How does a small helical protein get a grip on a surface made largely of exposed hydrocarbon and aromatic rings? It has to cover those groups closely without stranding the polar atoms that lie among them. That was the problem posed by this site on a GRAM domain-containing protein from Shewanella mangrovi.

The target's sequence was: MNMELRDGEKIVKEGPANLQRGIEAVGGKLFLTTQRLVFTSHKFNVQTGSTNIEVKNIQSCQPRWTKFLGVIPLIPNSLAVLATDGKEYCFVLYGREKWAAEIEAQKNA

The starting design, an 80-residue minibinder, was: SMNLTIREQRALARIIKFLLQNPDLTREDLDRLEGILDELLADVEDKLEGAEDGEEEDELRRIRESIIDLIDFVKERKSQ

The two are predicted to dock like this:
């Protein structure tokens, strides 16, 4: 499932991800573009739209443990993206260090 | 014992399966996931022992098979 790009927007990195929503996790794909970080769910019946975070609004990325039900630690494979509005988005990723480095690069471009 | 519901057991197996598709997991990650799968297997077997209805039993057996396959996958991966 591909995302719609804006004029001049290019995909820099994409890959499988889960987005943590409280005690549940939603499977999908994470896209980093020259303008934003976008998560899209695999489920078609989840019509609340994709999660969009402008790269200029990303304050920091921090490593986190991936936890089941918020309490059972699995492995340290999550990345928390803190937005400037105070919201935190926690993604379960393959290669979180590369994701963090590329997000930082786009923030500063 | 984890004492999870059947829905939670299925969800945990599913997230661990997602994690195991990452080719770059460390040996420590694999050891930890194997330990969690062992505990999950025990939890499912406890519920199977008490299952009163055939549909519930069938679902638990499918979950158990998935967990066993994941444990075998982890062991195979650790031997390489």
């Amino acid at each position: 499932m591909n995302m719609e790009l804006r004029d001049g927007e290019k995909i820099v990195k994409e890959g499988p991800a889960n987005l943590q929503r409280g005690i549940e996790a939603v499977g999908g794909k994470l896209f980093l573009t020259t303008q934003r970080l976008v998560f899209t769910s695999h489920k078609f019946n989840v019509q609340t739209g994709s999660t969009n975070i402008e790269v200029k609004n990303i304050q920091s990325c921090q490593p986190r443990w991936t936890k089941f039900l918020g309490v059972i630690p699995l492995i340290p494979n999550s990345l928390a993206v803190l937005a400037t509005d105070g919201k935190e988005y926690c993604f379960v990723l393959y290669g979180r260090e590369k994701w963090a480095a590329e997000i930082e690069a786009q923030k500063n471009a | 014992s984890m004492n999870l519901t059947i829905r939670e057991q299925r969800a945990l197996a599913r997230i661990i399966k997602f994690l195991l598709q990452n080719p770059d997991l460390t040996r420590e990650d694999l050891d930890r996931l194997e330990g969690i799968l062992d505990e999950l297997l025990a939890d499912v077997e406890d519920k199977l022992e008490g299952a009163e209805d055939g549909e519930e039993e069938d679902e638990l057996r499918r979950i158990r098979e998935s967990i066993i396959d994941l444990i075998d996958f982890v062991k195979e991966r650790k031997s390489q």

All the structures and outcomes here came from computer prediction, and none was measured at the bench.

The binder's first helix ran from the target's Phe68 and Leu69, past Leu74, to Val92 and Tyr94. Its second helix lay against the target's Trp65, Leu74 and Ile75. Each mutant was built on the running best and compared with it.

The first mutant paired p.Leu12Ile with p.Arg32Leu, and predicted affinity decreased sharply. In helix 1, Leu12 had rested on the target's Phe68 and Leu74, while Arg32 in helix 2 had lain against its Trp65, Leu74 and Ile75. The mutant could not be placed reliably, so neither swap could be singled out.

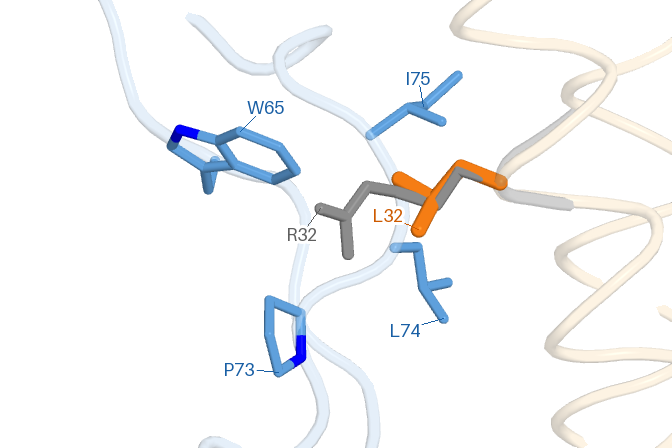
The p.Arg32Leu swap, overlaid on the earlier pose near target Trp65, Leu74 and Ile75, with the old side chain gray, the new one orange and target residues blue. In every panel, a dashed line is a polar contact in that particular model; only those that persist from model to model count as bonds in the text.

Combining p.Leu12Val with p.Phe18Tyr was predicted to diminish binding greatly. The binder's Phe18, in helix 1, had touched the target's Pro16, Ala17, Asn18, Val92 and Tyr94, with a backbone hydrogen bond to Tyr94. Tyrosine added a hydroxyl, and valine shortened side chain 12, but without a trustworthy pose the cause stayed open.

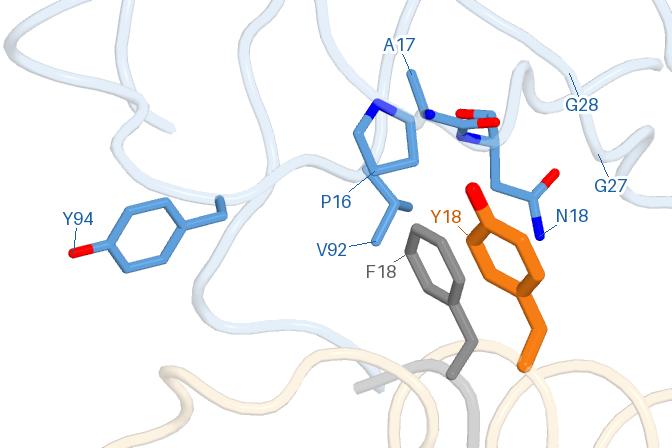
The p.Phe18Tyr swap beside target Pro16, Ala17, Asn18, Val92 and Tyr94.

The pair p.Glu8Gln and p.Asn22His came out far behind in the prediction. Glu8 in helix 1 had leaned on the target's Phe68 and Leu69, and Asn22, in the loop after that helix, on its Tyr94. One swap removed a charge and the other added a ring, and again no dependable pose emerged.

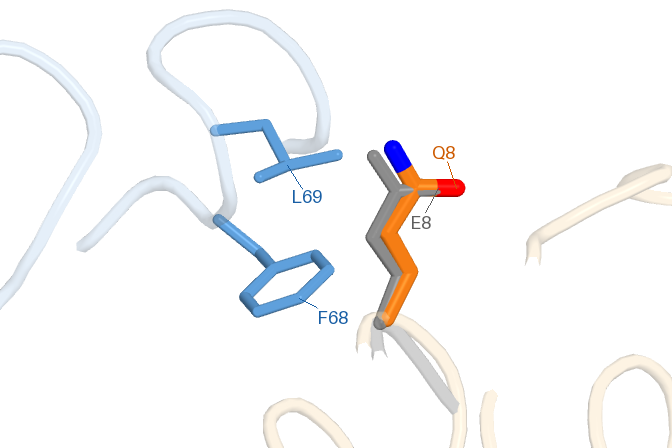
The p.Glu8Gln swap, overlaid on the earlier pose beside target Phe68 and Leu69.

With p.Asn22Val and p.Ile36Phe, the binder underperformed badly in silico. Phe36 in helix 2 kept isoleucine's contact with the target's Leu74 and reached Ile72 as well. Val22, however, left the target's Tyr94 and only grazed Asn77 and Leu93, while the binder's Phe18 lost its backbone hydrogen bond. Either swap might have unsettled the fit.

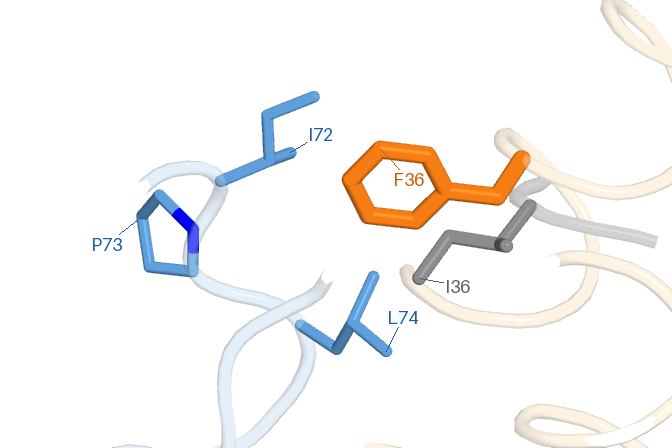
The p.Ile36Phe swap near target Ile72, Pro73 and Leu74.

The single swap p.Ile15Leu was predicted to boost binding, and it joined the running best. Both side chains, midway along helix 1, packed against the target's Leu74, so the contacts did not explain the gain. Leucine branches farther from the backbone and generally suits a helix better, which may have helped.

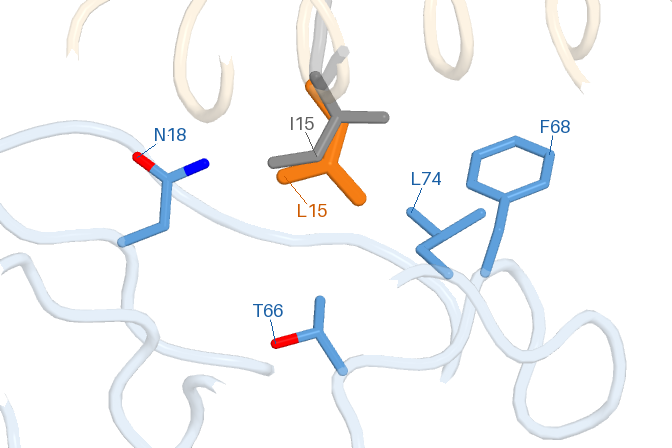
The p.Ile15Leu swap among target Asn18, Thr66, Phe68 and Leu74.

Next, p.Glu76Arg left predicted affinity essentially unchanged and was not kept. Neither side chain at this position in helix 3 made lasting contact with the target, which probably explained why even a charge reversal mattered so little.

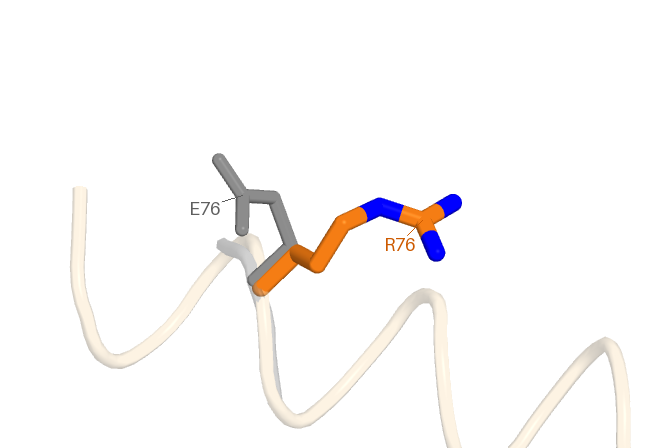
The p.Glu76Arg swap, with no target residue near enough to be drawn.

The mutant carrying p.Leu33Tyr was predicted to bind much more weakly. Leu33 in helix 2 had packed against the target's Ile75, whereas tyrosine formed a hydrogen bond to its Asn77. The binder shifted, separating its Leu19, Asp29 and Arg32 from the target's Leu74, Ile75 and Trp65, respectively. The new bond apparently could not repay the disturbed packing.

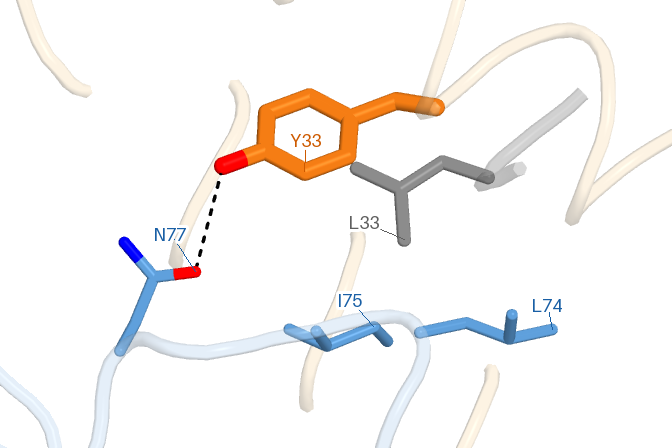
The p.Leu33Tyr swap near target Leu74, Ile75 and Asn77.

With p.Leu12Ser, predicted affinity decreased steeply. Serine still touched the target's Phe68 but no longer reached Leu74, and the binder's Glu8 and Ala11 came away from Phe68 as Met2 and Leu4 moved onto it. A small polar side chain seemed unable to bridge two hydrophobic target residues as leucine had.

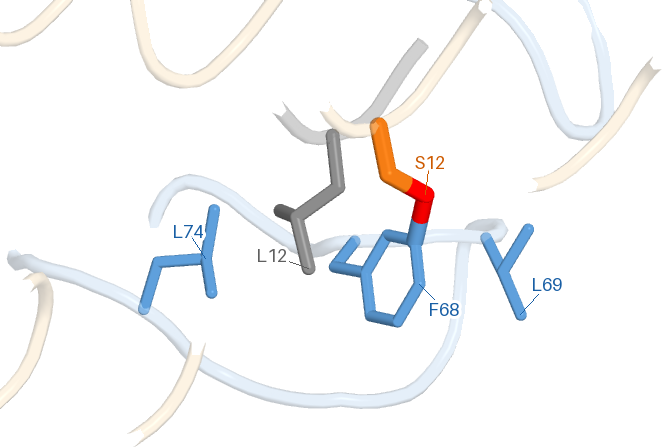
The p.Leu12Ser swap beside target Phe68, Leu69 and Leu74.

At the same position, p.Leu12Glu also came out far behind in the prediction. Glutamate touched the target's Phe68 and Leu69 and hydrogen-bonded to the Leu69 backbone, but both it and the binder's Leu15 lost the target's Leu74. Serine and glutamate had thus given up the same contact, suggesting a need for leucine's nonpolar reach.

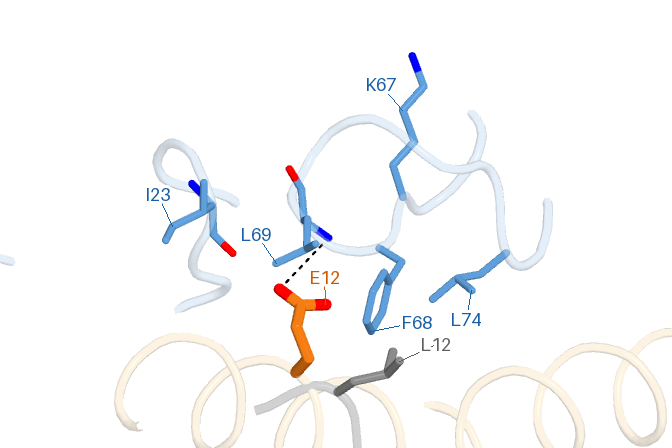
The p.Leu12Glu swap near target Phe68, Leu69 and Leu74.

Together, p.Leu4Tyr and p.Phe18Gln underperformed heavily in silico. Leu4, in the binder's opening loop, had only brushed the target's Phe68 and Leu69, while tyrosine settled against Phe68 and Ile72. In a shifted pose, Gln18 abandoned the target patch around Val92 and Tyr94, touching Glu24 and Ala25 and forming hydrogen bonds with Asn18 and Ala25. Losing the phenyl ring was a plausible cause, though the pairing left that unproven.

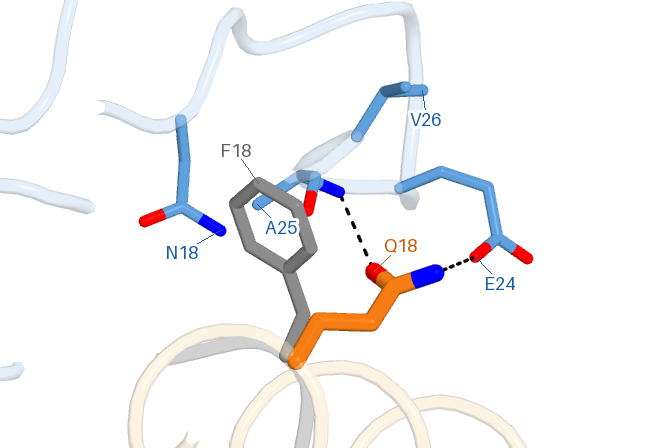
The p.Phe18Gln swap near target Asn18, Glu24 and Ala25, with the old binder overlaid on the new pose.

On its own, p.Asn22His was predicted to diminish binding severely. Histidine kept the target's Tyr94, added Asn77 and hydrogen-bonded to the Leu93 backbone, but the binder's Phe18 stopped packing against Tyr94. The larger side chain may have gained its contacts at the expense of a more valuable one. It might also have accounted for the earlier result with p.Glu8Gln.

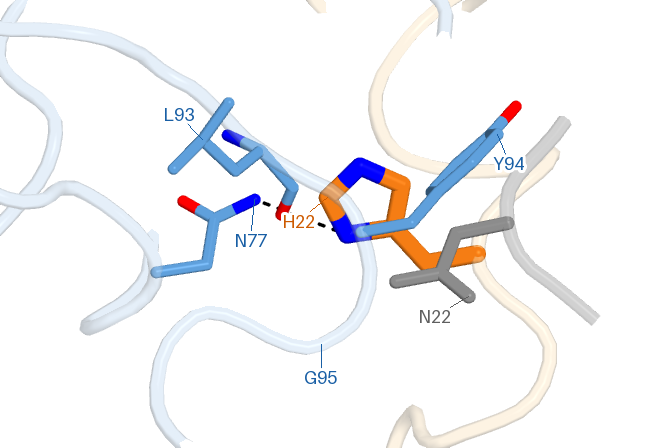
The p.Asn22His swap among target Asn77, Leu93 and Tyr94.

Another swap there, p.Asn22Asp, came out ahead in the prediction and became part of the running best. Aspartate, almost the same shape as asparagine, rested on the target's Tyr94 just as before. Its charge may have helped, but the contacts offered no explanation.

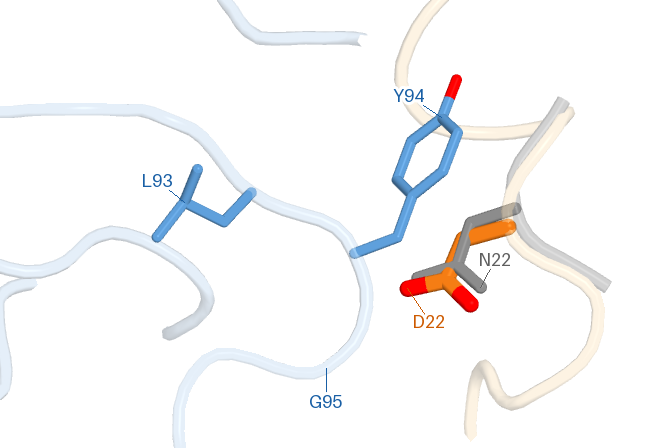
The p.Asn22Asp swap beside target Leu93, Tyr94 and Gly95.

The mutant with p.Leu19Met and p.Asp29Ser was predicted to bind more tightly, and both swaps were carried forward. Met19, near the end of helix 1, kept leucine's contacts with the target's Leu74 and Ile75 and extended to Thr66 and Val92. Ser29 in helix 2 touched the target's Ile75, as aspartate had. Methionine's flexible reach could have helped, as could removing a charge beside a hydrophobic residue, and the two effects were not separated.

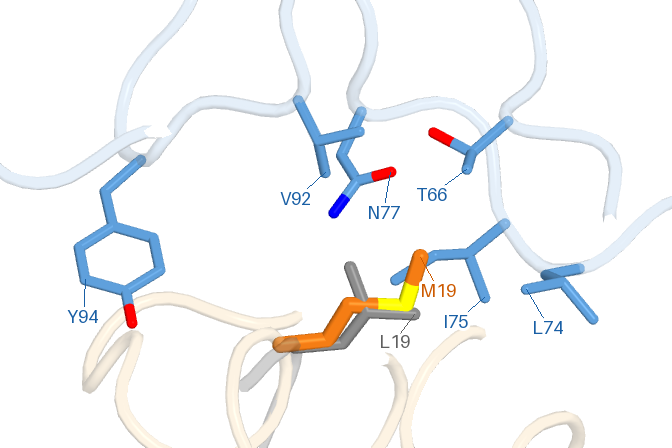
The p.Leu19Met swap among target Thr66, Leu74, Ile75 and Val92.

The reversal p.Asp22Asn came out about level in the prediction, so aspartate stayed. Asparagine still lay on the target's Tyr94, although the binder's Gln21 lost touch with that ring. Aspartate's earlier advantage thus seemed to depend on the surrounding sequence, and a compact polar shape looked more important than the charge.

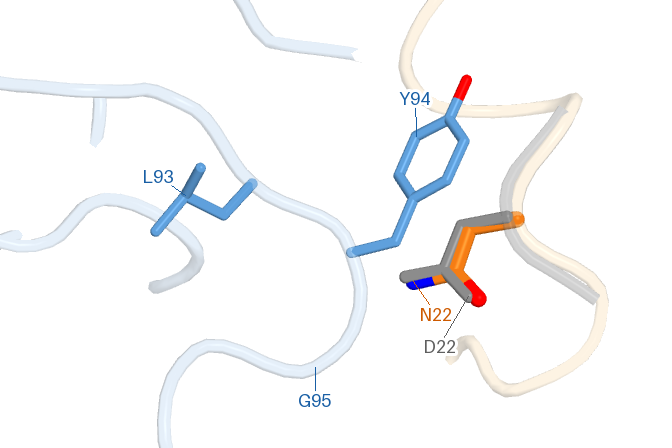
The p.Asp22Asn swap beside target Leu93, Tyr94 and Gly95.

When p.Asp22Asn was joined by p.Arg32Tyr, predicted affinity decreased. In the running best, Arg32 packed against the target's Trp65 and Ile75 and hydrogen-bonded to the backbone of Pro73 and Leu74. Tyrosine touched Pro73 and Leu74 and kept the bond to Pro73, but lost Trp65 and Ile75, while the binder's Met19 lost the target's Val92. Since the reversal alone had made little difference, tyrosine was the likelier cause.

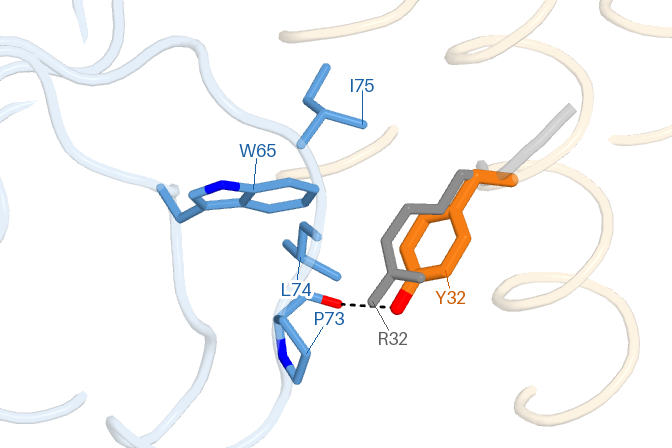
The p.Arg32Tyr swap near target Trp65, Pro73, Leu74 and Ile75.

The mutant with p.Arg32Trp was likewise predicted to bind more weakly. Tryptophan touched the target's Leu74 and preserved the hydrogen bonding to Pro73 and Leu74, yet it too gave up Trp65 and Ile75, and the binder's Met19 again left Val92. Arginine's flexible chain and polar tip apparently combined packing and hydrogen bonding in a way that neither rigid ring could.

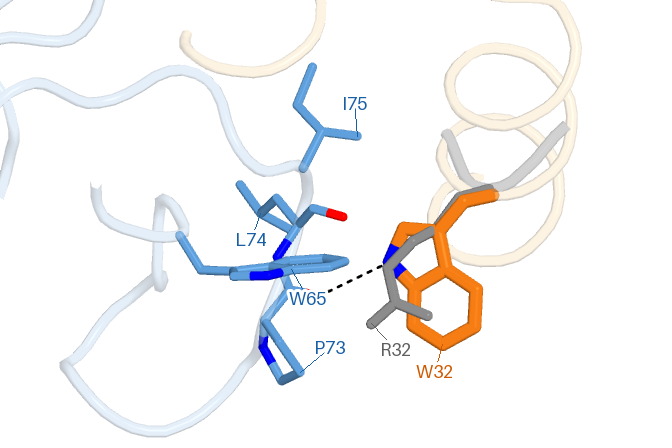
The p.Arg32Trp swap near target Trp65, Pro73, Leu74 and Ile75.

The combination of p.Glu8Met and p.Leu33Ala underperformed in silico. Met8 touched the target's Phe68 and Leu69, as glutamate had, while Ala33 fell short of its Ile75. That missing contact was the more visible cost, although neither swap was tested alone.

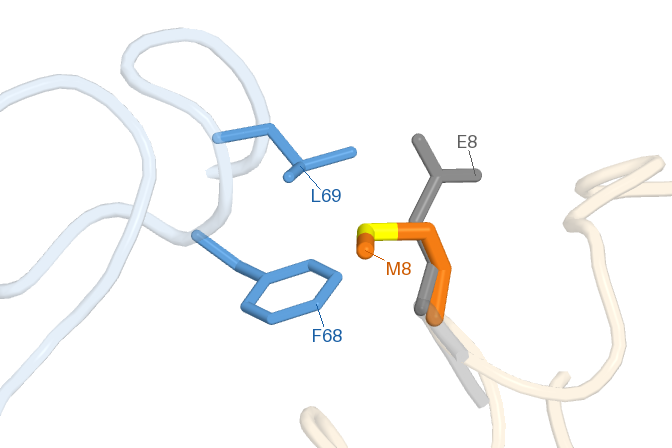
The p.Glu8Met swap beside target Phe68 and Leu69.

With p.Leu4Ile, predicted binding stayed about the same, and the swap was not adopted. Leucine had skimmed the target's Phe68, Leu69 and Ile72, and isoleucine skimmed just Phe68 and Leu69. This loop position was probably too peripheral for the branching to matter.

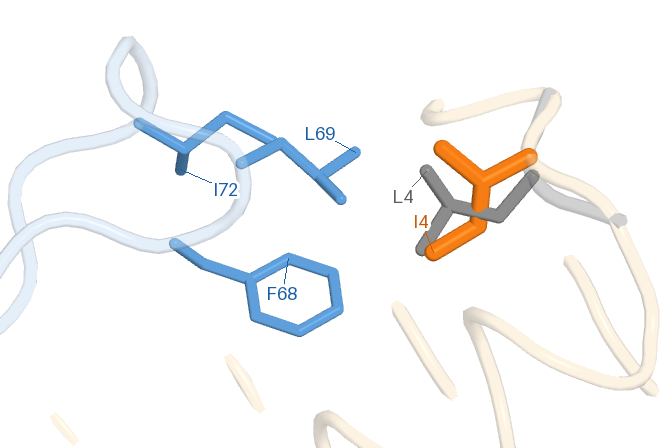
The p.Leu4Ile swap near target Phe68, Leu69 and Ile72.

The best design overall therefore carried p.Ile15Leu, p.Leu19Met, p.Asn22Asp and p.Asp29Ser. It came out far ahead of the start in the prediction, with a confidently modelled interface.

Its sequence was: SMNLTIREQRALARLIKFMLQDPDLTRESLDRLEGILDELLADVEDKLEGAEDGEEEDELRRIRESIIDLIDFVKERKSQ

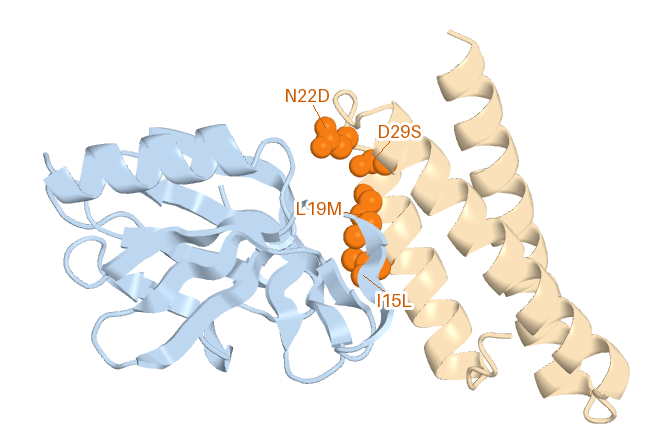
The whole final complex, with the target pale blue, the binder pale orange and side chains that differ from the start as orange spheres.

So what did this target want from a binder? The predictions favored flexible hydrophobic side chains around its Phe68, Leu74 and Ile75: leucine at binder positions 12, 15 and 33, with Ile36 alongside. They also favored methionine at 19, reaching the target's Thr66 and Val92, in company with serine at 29. The binder's Phe18 covered the patch from target Pro16 to Tyr94, though it was never changed alone. Beside it, position 22 did best with compact, polar aspartate or asparagine. At 32, the predictions preferred arginine, which could pack against the target's Trp65 and Ile75 while bonding to nearby backbone.

They disfavored polar side chains at binder position 12, histidine at 22, and the aromatic rings tried at 32 and 33. Above all, they argued against gaining a hydrogen bond at the cost of the hydrophobic packing that appeared to hold this interface together.